How can a small helical protein grip a surface on which long, charged side chains lie right beside greasy ones? It has to cover the hydrocarbon without stranding the charges. That was the problem posed by our target, dephospho-CoA kinase.

The target sequence: MIICVCGMIGAGKSLYCKGKNGIVSDCDELGDKEKQLDFTLENELKSENIYHITCYPTQKEREIFKNMDVKYIWINTTYSQCRNNILRRGRERDLKNMVAVLQRNEDILNRYLHSEIRFEVIDIFQTNERW

The starting minibinder, 88 residues long: MSEKELAAIKVLKIFEEFADKAKKAGNNEEKLAKVLHDFDKELEERFGDILTDRQVNKILDILYDFVFNGDTDNTFEKVYDIVMEENQ

Backbone model:
């Protein structure tokens, strides 16, 4: 099954996937979304679960996944918590462009709030966990 | 004075120092983001045994609001109260 792990930048999508039993498909590690999608499709039968990490699924992803065994989850981390996670992680790319990163998170959140997709909602930052 | 009260006073001094650094950064987005990042690292390094992630996140939110929305009469009182919270 493909598990589409969605959420804002800094929501903890990668943290959610740690310790899960399955293959992880992450655009940050694979270089671009096309390579990520190819990796997901190539490996979806090699494991019981494949975790496809995306902030919000593109139209192309939704069309391809439509005929497959797919579950959508939303990592329900608040906007301010995501901001703090980004600041605390301190990637130079993000620190140089925090306004743009936060504007993208506003767009991602808006897409989720108006989405027709039935997400399973997951909270992972109700505890004192660190990244 | 308790250990926690002493820590709260030290946290307030660090908060004031970094608030001043943020004001000096002006509208430079990168410098502001680095000040906030460095503040988090200072709290983690010096008070990681005393402050929970929840407390650090709340204090970081207050510094962020101070930098972007301005000072309130209660800023330092809020930071003190957060340090004095029970760990949950």
């Amino acid at each position: 099954m493909i598990i589409c792990v969605c959420g804002m930048i800094g929501a903890g999508k990668s943290l959610y996937c740690k310790g899960k039993n399955g293959i992880v498909s992450d655009c940050d590690e694979l270089g671009d979304k096309e390579k990520q999608l190819d990796f997901t499709l190539e490996n979806e039968l090699k494991s019981e679960n494949i975790y496809h990490i995306t902030c919000y699924p593109t139209q192309k992803e939704r069309e391809i996944f439509k005929n497959m065994d797919v579950k959508y989850i939303w990592i329900n981390t608040t906007y301010s918590q995501c901001r703090n996670n980004i600041l605390r992680r301190g990637r130079e790319r993000d620190l140089k462009n925090m306004v743009a990163v936060l504007q993208r998170n506003e767009d991602i959140l808006n897409r989720y709030l108006h989405s027709e997709i039935r997400f399973e909602v997951i909270d992972i930052f109700q505890t004192n966990e660190r990244w | 004075m308790s250990e926690k009260e002493l820590a709260a006073i030290k946290v307030l001094k660090i908060f004031e120092e970094f608030a001043d650094k943020a004001k000096k950064a002006g509208n430079n987005e990168e410098k502001l983001a680095k000040v906030l990042h460095d503040f988090d690292k200072e709290l983690e390094e010096r008070f990681g045994d005393i402050l929970t992630d929840r407390q650090v996140n709340k204090i970081l939110d207050i510094l962020y609001d101070f930098v972007f929305n301005g000072d309130t009469d209660n800023t330092f009182e809020k930071v003190y109260d957060i340090v004095m919270e029970e760990n949950q």

The structures and binding effects here came from prediction, not from experiment.

At the outset, the binder's second and third helices lay against a largely helical stretch of the target, including R83, N84, L87, R88, L95 and M98. Each design mutated the best binder so far, which we'll call the reference.

## Design 1: K34Y and R54N

We began at the margins, where the binder's K34 grazed target L95 and its R54 grazed target N128. With K34Y and R54N installed, the model predicted a superior binder, and this became the reference. Y34 packed on L95, while N54 made no lasting contact. Covering the leucine may have helped, but the mutations were never tested apart.

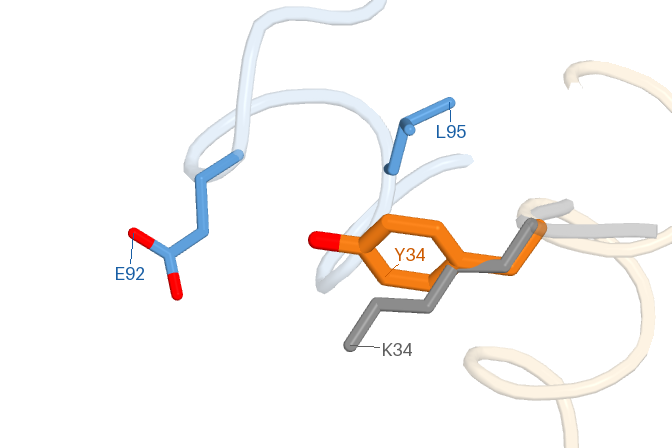
K34Y beside target E92 and L95, with the old side chain gray, the new one orange and target residues blue. Dashes in these pictures mark polar contacts in a single prediction; only those that persist from model to model count as bonds in the text.

## Design 2: V56Y and D61Q

Binder V56 only brushed target R88, whereas D61 formed a salt bridge with target R83 and a hydrogen bond with N84. The binder with V56Y and D61Q was expected to bind far less avidly than the reference. No reliable pose emerged. Glutamine could not supply the charge, and tyrosine may have been too bulky.

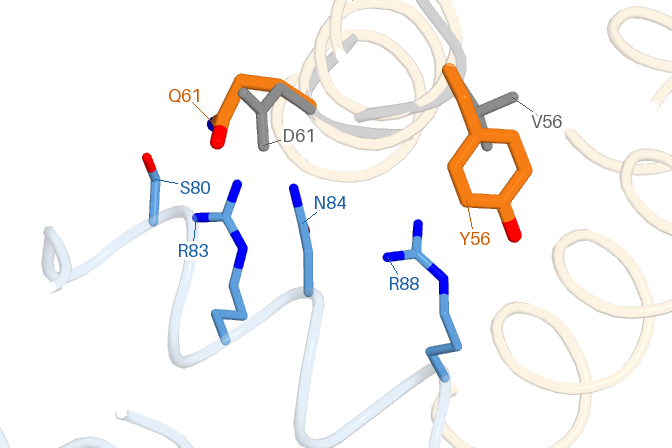
D61Q and V56Y laid onto the earlier pose, near target S80, R83, N84 and R88.

## Design 3: E44D and L60E

Binder E44 paired with target R88, and L60 rested on target N84 and L87. Carrying E44D and L60E, the modelled complex appeared much less stable. Its pose was too uncertain to read. Burying a carboxylate against leucine was plausibly costly, though the shorter acid may also have mattered.

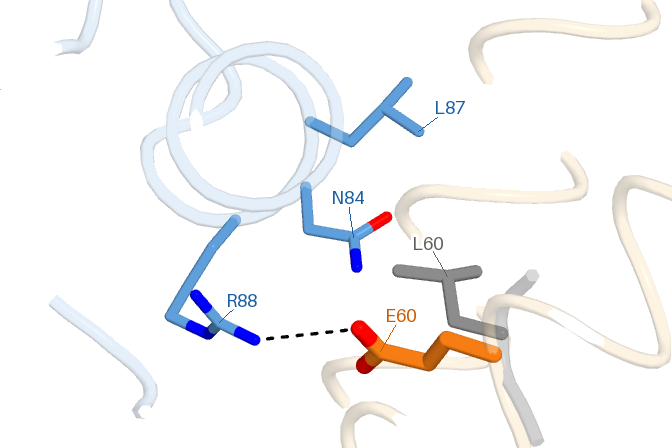
L60E with target N84, L87 and R88.

## Design 4: L36T and D40N

Binder L36 leaned on target L87, and D40 held target R88 in a salt bridge. Versus the reference, L36T with D40N was predicted to bind worse. T36 still reached L87, and N40 hydrogen-bonded to R88. Both partners were kept, but a neutral amide and a smaller, more polar side chain probably held them less well.

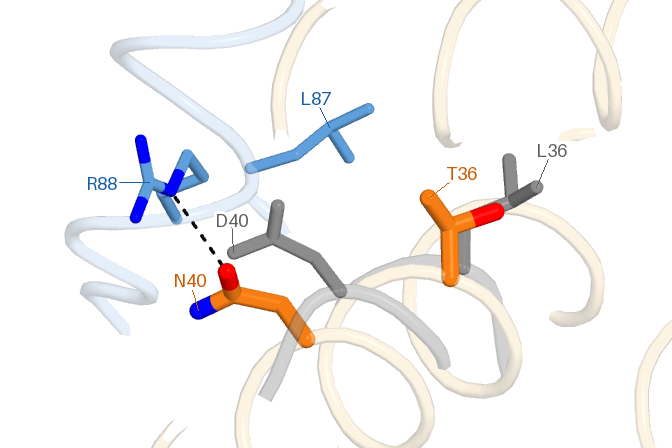
D40N and L36T facing target L87 and R88.

## Design 5: E29V and A33K

At the start of helix 2, binder E29 touched target V99, and A33 nestled against target L95 and M98. When E29V and A33K were applied, predicted binding went down sharply. No trustworthy pose was found. One suspect was the long, charged lysine in a greasy space that had held a methyl group.

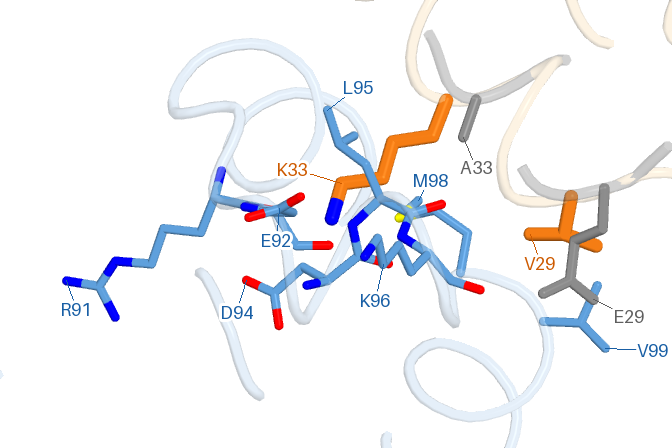
A33K and E29V laid onto the earlier pose, near target L95, K96, M98 and V99.

## Design 6: A33L and L36V

Here A33L replaced that same alanine, and L36V shortened the binder leucine lying on target L87. This variant was expected to bind much less tightly. L33 met target M98 and L102 but left L95, V36 stayed on L87, and the whole pose shifted. With lysine and leucine both faring badly, position 33 seemed short of room, although neither was tested alone.

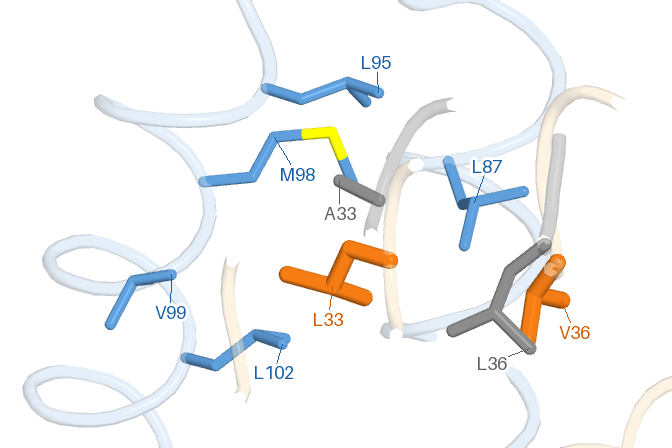
A33L and L36V among target L87, L95, M98 and L102.

## Design 7: E29I and E30D

Binder E29 lay on target V99, and its neighbor E30 on target K96. With E29I and E30D, the prediction was for a roughly equivalent binder, so the reference stayed. I29 packed on target M98 and V99, and D30 hydrogen-bonded to their backbone. These extra contacts brought no evident net gain.

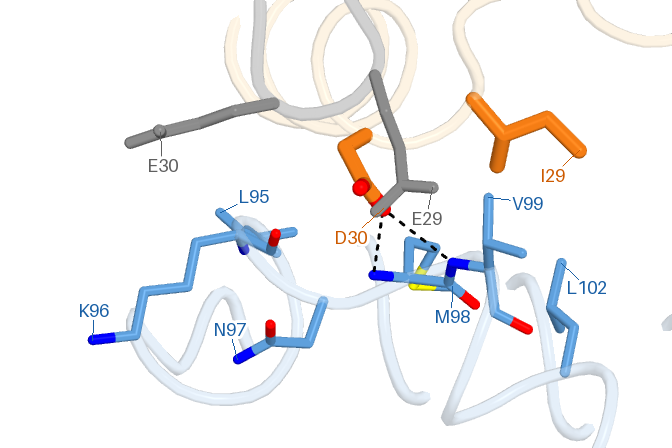
E30D and E29I beside target K96, N97, M98 and V99.

## Design 8: D53K and Y64W

Binder D53, paired with target R88 at the start, had no persistent partner in the reference. Y64 packed on target R83 and L102. The binder with D53K and Y64W was predicted to bind more avidly, and both mutations were carried forward.

K53 formed a salt bridge and a backbone-to-backbone hydrogen bond with target E129, and lay along R130 and W131. The binder's E44 and L51 also engaged W131. Meanwhile, W64 added target L87 to the tyrosine's partners. The gain could have come from recruiting the target's C-terminal tail, from the broader ring, or from both.

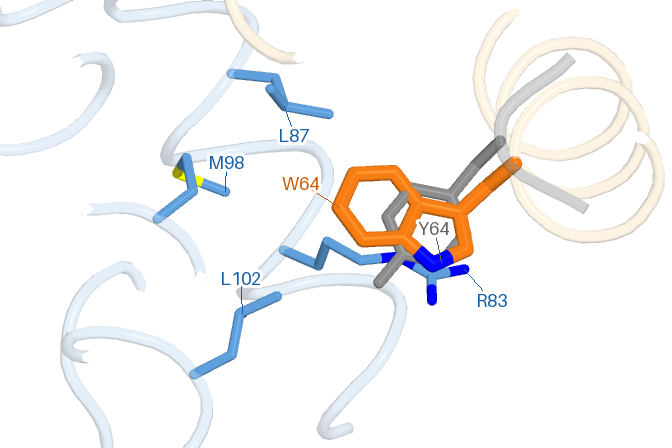
Y64W against target R83, L87, M98 and L102.

## Design 9: N57Q and N87A

Binder N57 hydrogen-bonded to target Q81 and R88, and shared a backbone hydrogen bond with N84. The binder's N87 merely skimmed target R130. Carrying N57Q and N87A, the computed complex looked far less stable. Q57 kept the bond to Q81 but lost the other two, while A87 hardly met the target. One extra methylene may have spoiled a precise polar fit.

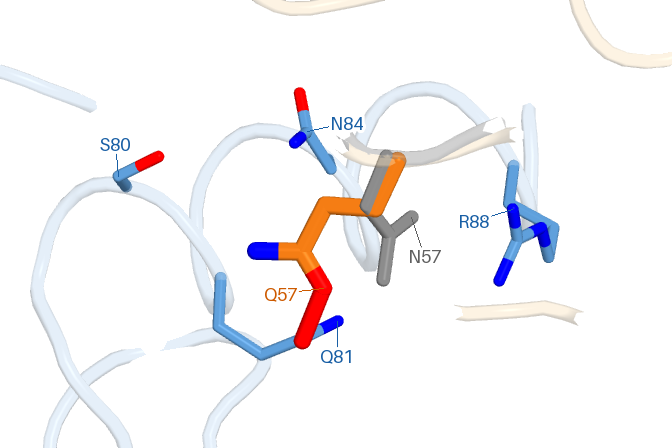
N57Q with target S80, Q81, N84 and R88.

## Design 10: Y34R and E44I

Binder Y34 sat on target L95, and E44 now lay against target W131. Versus the reference, Y34R with E44I bound better in the prediction, and took its place. R34 kept the L95 contact and added a salt bridge to target E92. I44 packed on both R88 and W131. Each made chemical sense, a cation beside an acid and hydrocarbon against an indole, but we couldn't divide the credit.

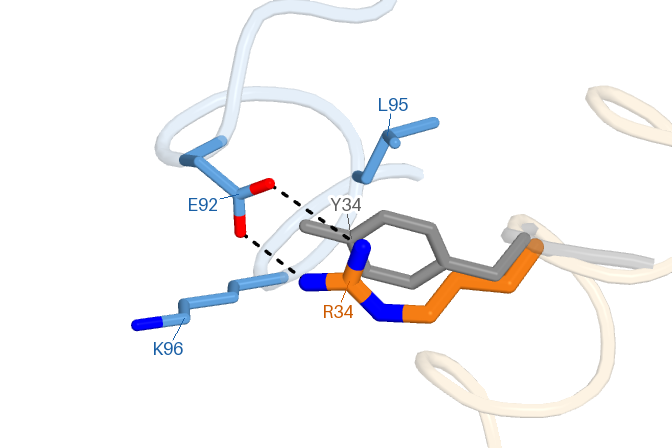
Y34R near target E92, L95 and K96.

## Design 11: D40I and K53I

Binder D40 and K53 formed salt bridges with target R88 and E129, respectively. With D40I and K53I applied, predicted binding went down. I40 still packed on R88, and I53 made backbone bonds to target T127 and E129, but both ion pairs were gone. Packing apparently could not replace them.

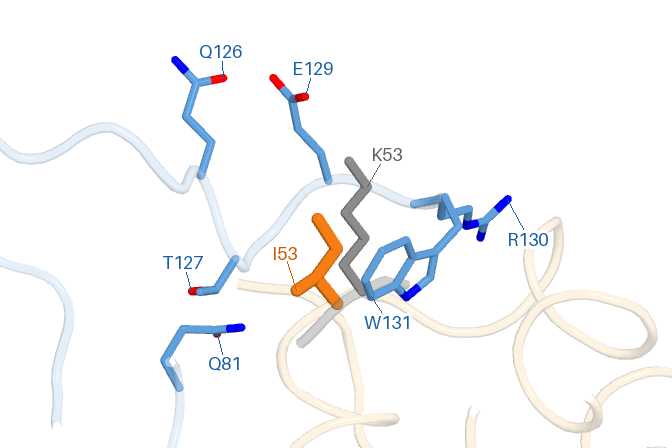
K53I alongside target T127, E129, R130 and W131.

## Design 12: G48V and W64G

Binder G48 scarcely reached target W131, while W64 spanned target R83, L87, M98 and L102 and hydrogen-bonded to N84. The G48V and W64G variant was expected to bind far less tightly. V48 did pack on W131, but G64 retained only a faint touch of R83. Losing the ring probably emptied the hydrophobic patch, and glycine also tends to weaken helices.

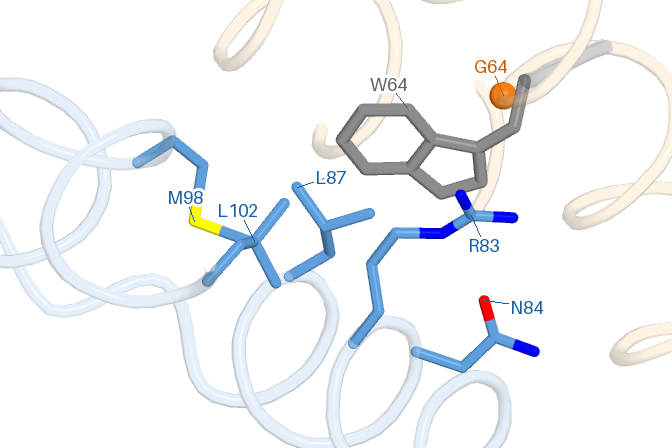
W64G with target R83, N84, L87, M98 and L102.

## Design 13: I50S and K58R

Binder I50 just brushed target R130, and K58 had no regular partner. With I50S and K58R installed, the model gave an essentially equivalent binder, and we kept the reference. Serine was as marginal as isoleucine, and arginine found no partner either, so these side chains seemed to contribute little.

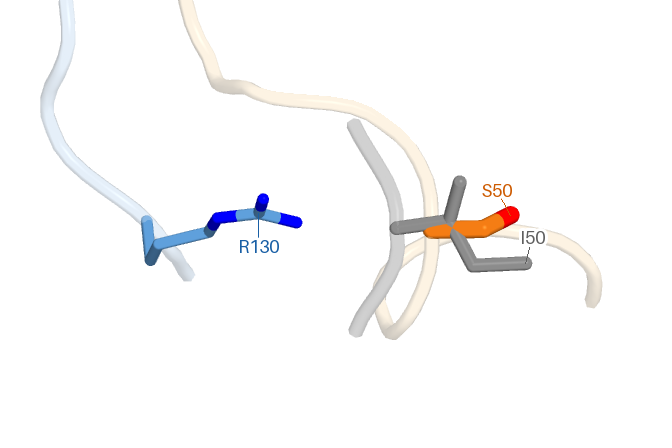
I50S near target R130.

## Design 14: E29Y and D40K

Binder E29 now packed on target N97 and V99 and bonded to the backbone of M98 and V99, while D40 still paired with target R88. The binder with E29Y and D40K was predicted to bind much less avidly. It had no convincing pose. Lysine facing arginine suggested repulsion, and every design lacking D40 had lost ground, though the tyrosine could have contributed.

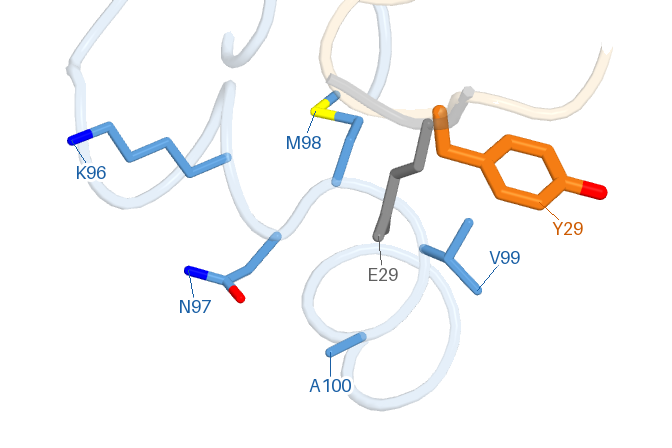
E29Y laid onto the earlier pose, near target N97, M98 and V99.

## Design 15: E30W and D61W

Binder E30 touched target K96, close to the like-charged E92, and D61 held target R83 and N84. Carrying E30W and D61W, the modelled complex appeared far less stable. W30 packed on target E92, L95 and K96, but the binder's R34 lost its salt bridge, and W61 barely engaged its surroundings. As in design 2, giving up the acid at 61 was a plausible cause.

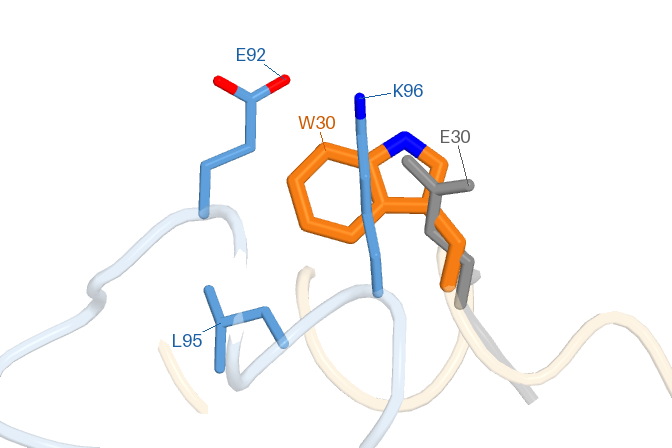
E30W against target E92, L95 and K96.

## Design 16: N28D and E29D

Binder N28 had no stable contact, and E29 bonded to the backbone of target M98 and V99. Versus the reference, N28D with E29D was predicted to bind about equally well, and was not adopted. D28 remained unengaged, and D29 only packed on V99. The glutamate's hydrogen bonds therefore looked dispensable.

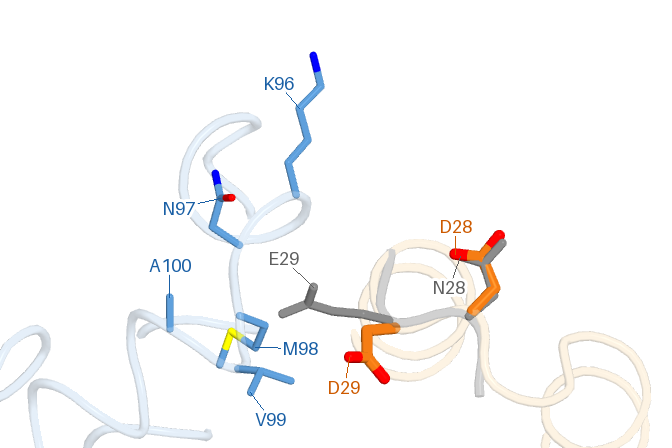
E29D and N28D near target N97, M98 and V99.

## What this target asks of a binder

The best overall was design 10, which differed from the start by K34R, E44I, D53K, R54N and Y64W. It had a confidently modelled interface and far better predicted binding than the starting binder.

Its sequence: MSEKELAAIKVLKIFEEFADKAKKAGNNEEKLARVLHDFDKELIERFGDILTKNQVNKILDILWDFVFNGDTDNTFEKVYDIVMEENQ

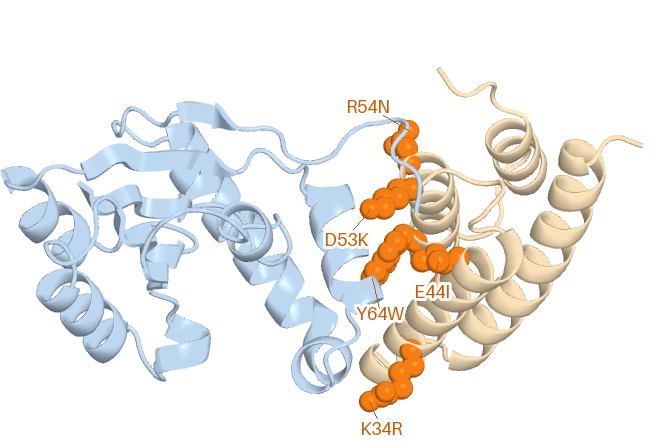
The final complex, with the target pale blue, the binder pale orange and side chains changed from the start as orange spheres.

Since the mutations came in pairs, the lessons for individual positions remain inferences. Over the target's L87, L95, M98 and L102, the predictions favored a fitted hydrophobic surface: small alanine at binder position 33, leucines at 36 and 60, and a broad aromatic at 64.

Around that surface they favored matched charges, with binder D40 facing target R88, D61 facing R83, R34 facing E92 and K53 facing E129. They also favored a short amide at binder position 57 and nonpolar packing from position 44 onto target W131.

Binder positions 28, 50 and 58 tolerated the changes tried, and 29 accepted isoleucine or aspartate. The predictions argued against crowding position 33, putting a charge at 60, removing the ring at 64, or trading the acids at 40 and 61 for neutral or positive side chains.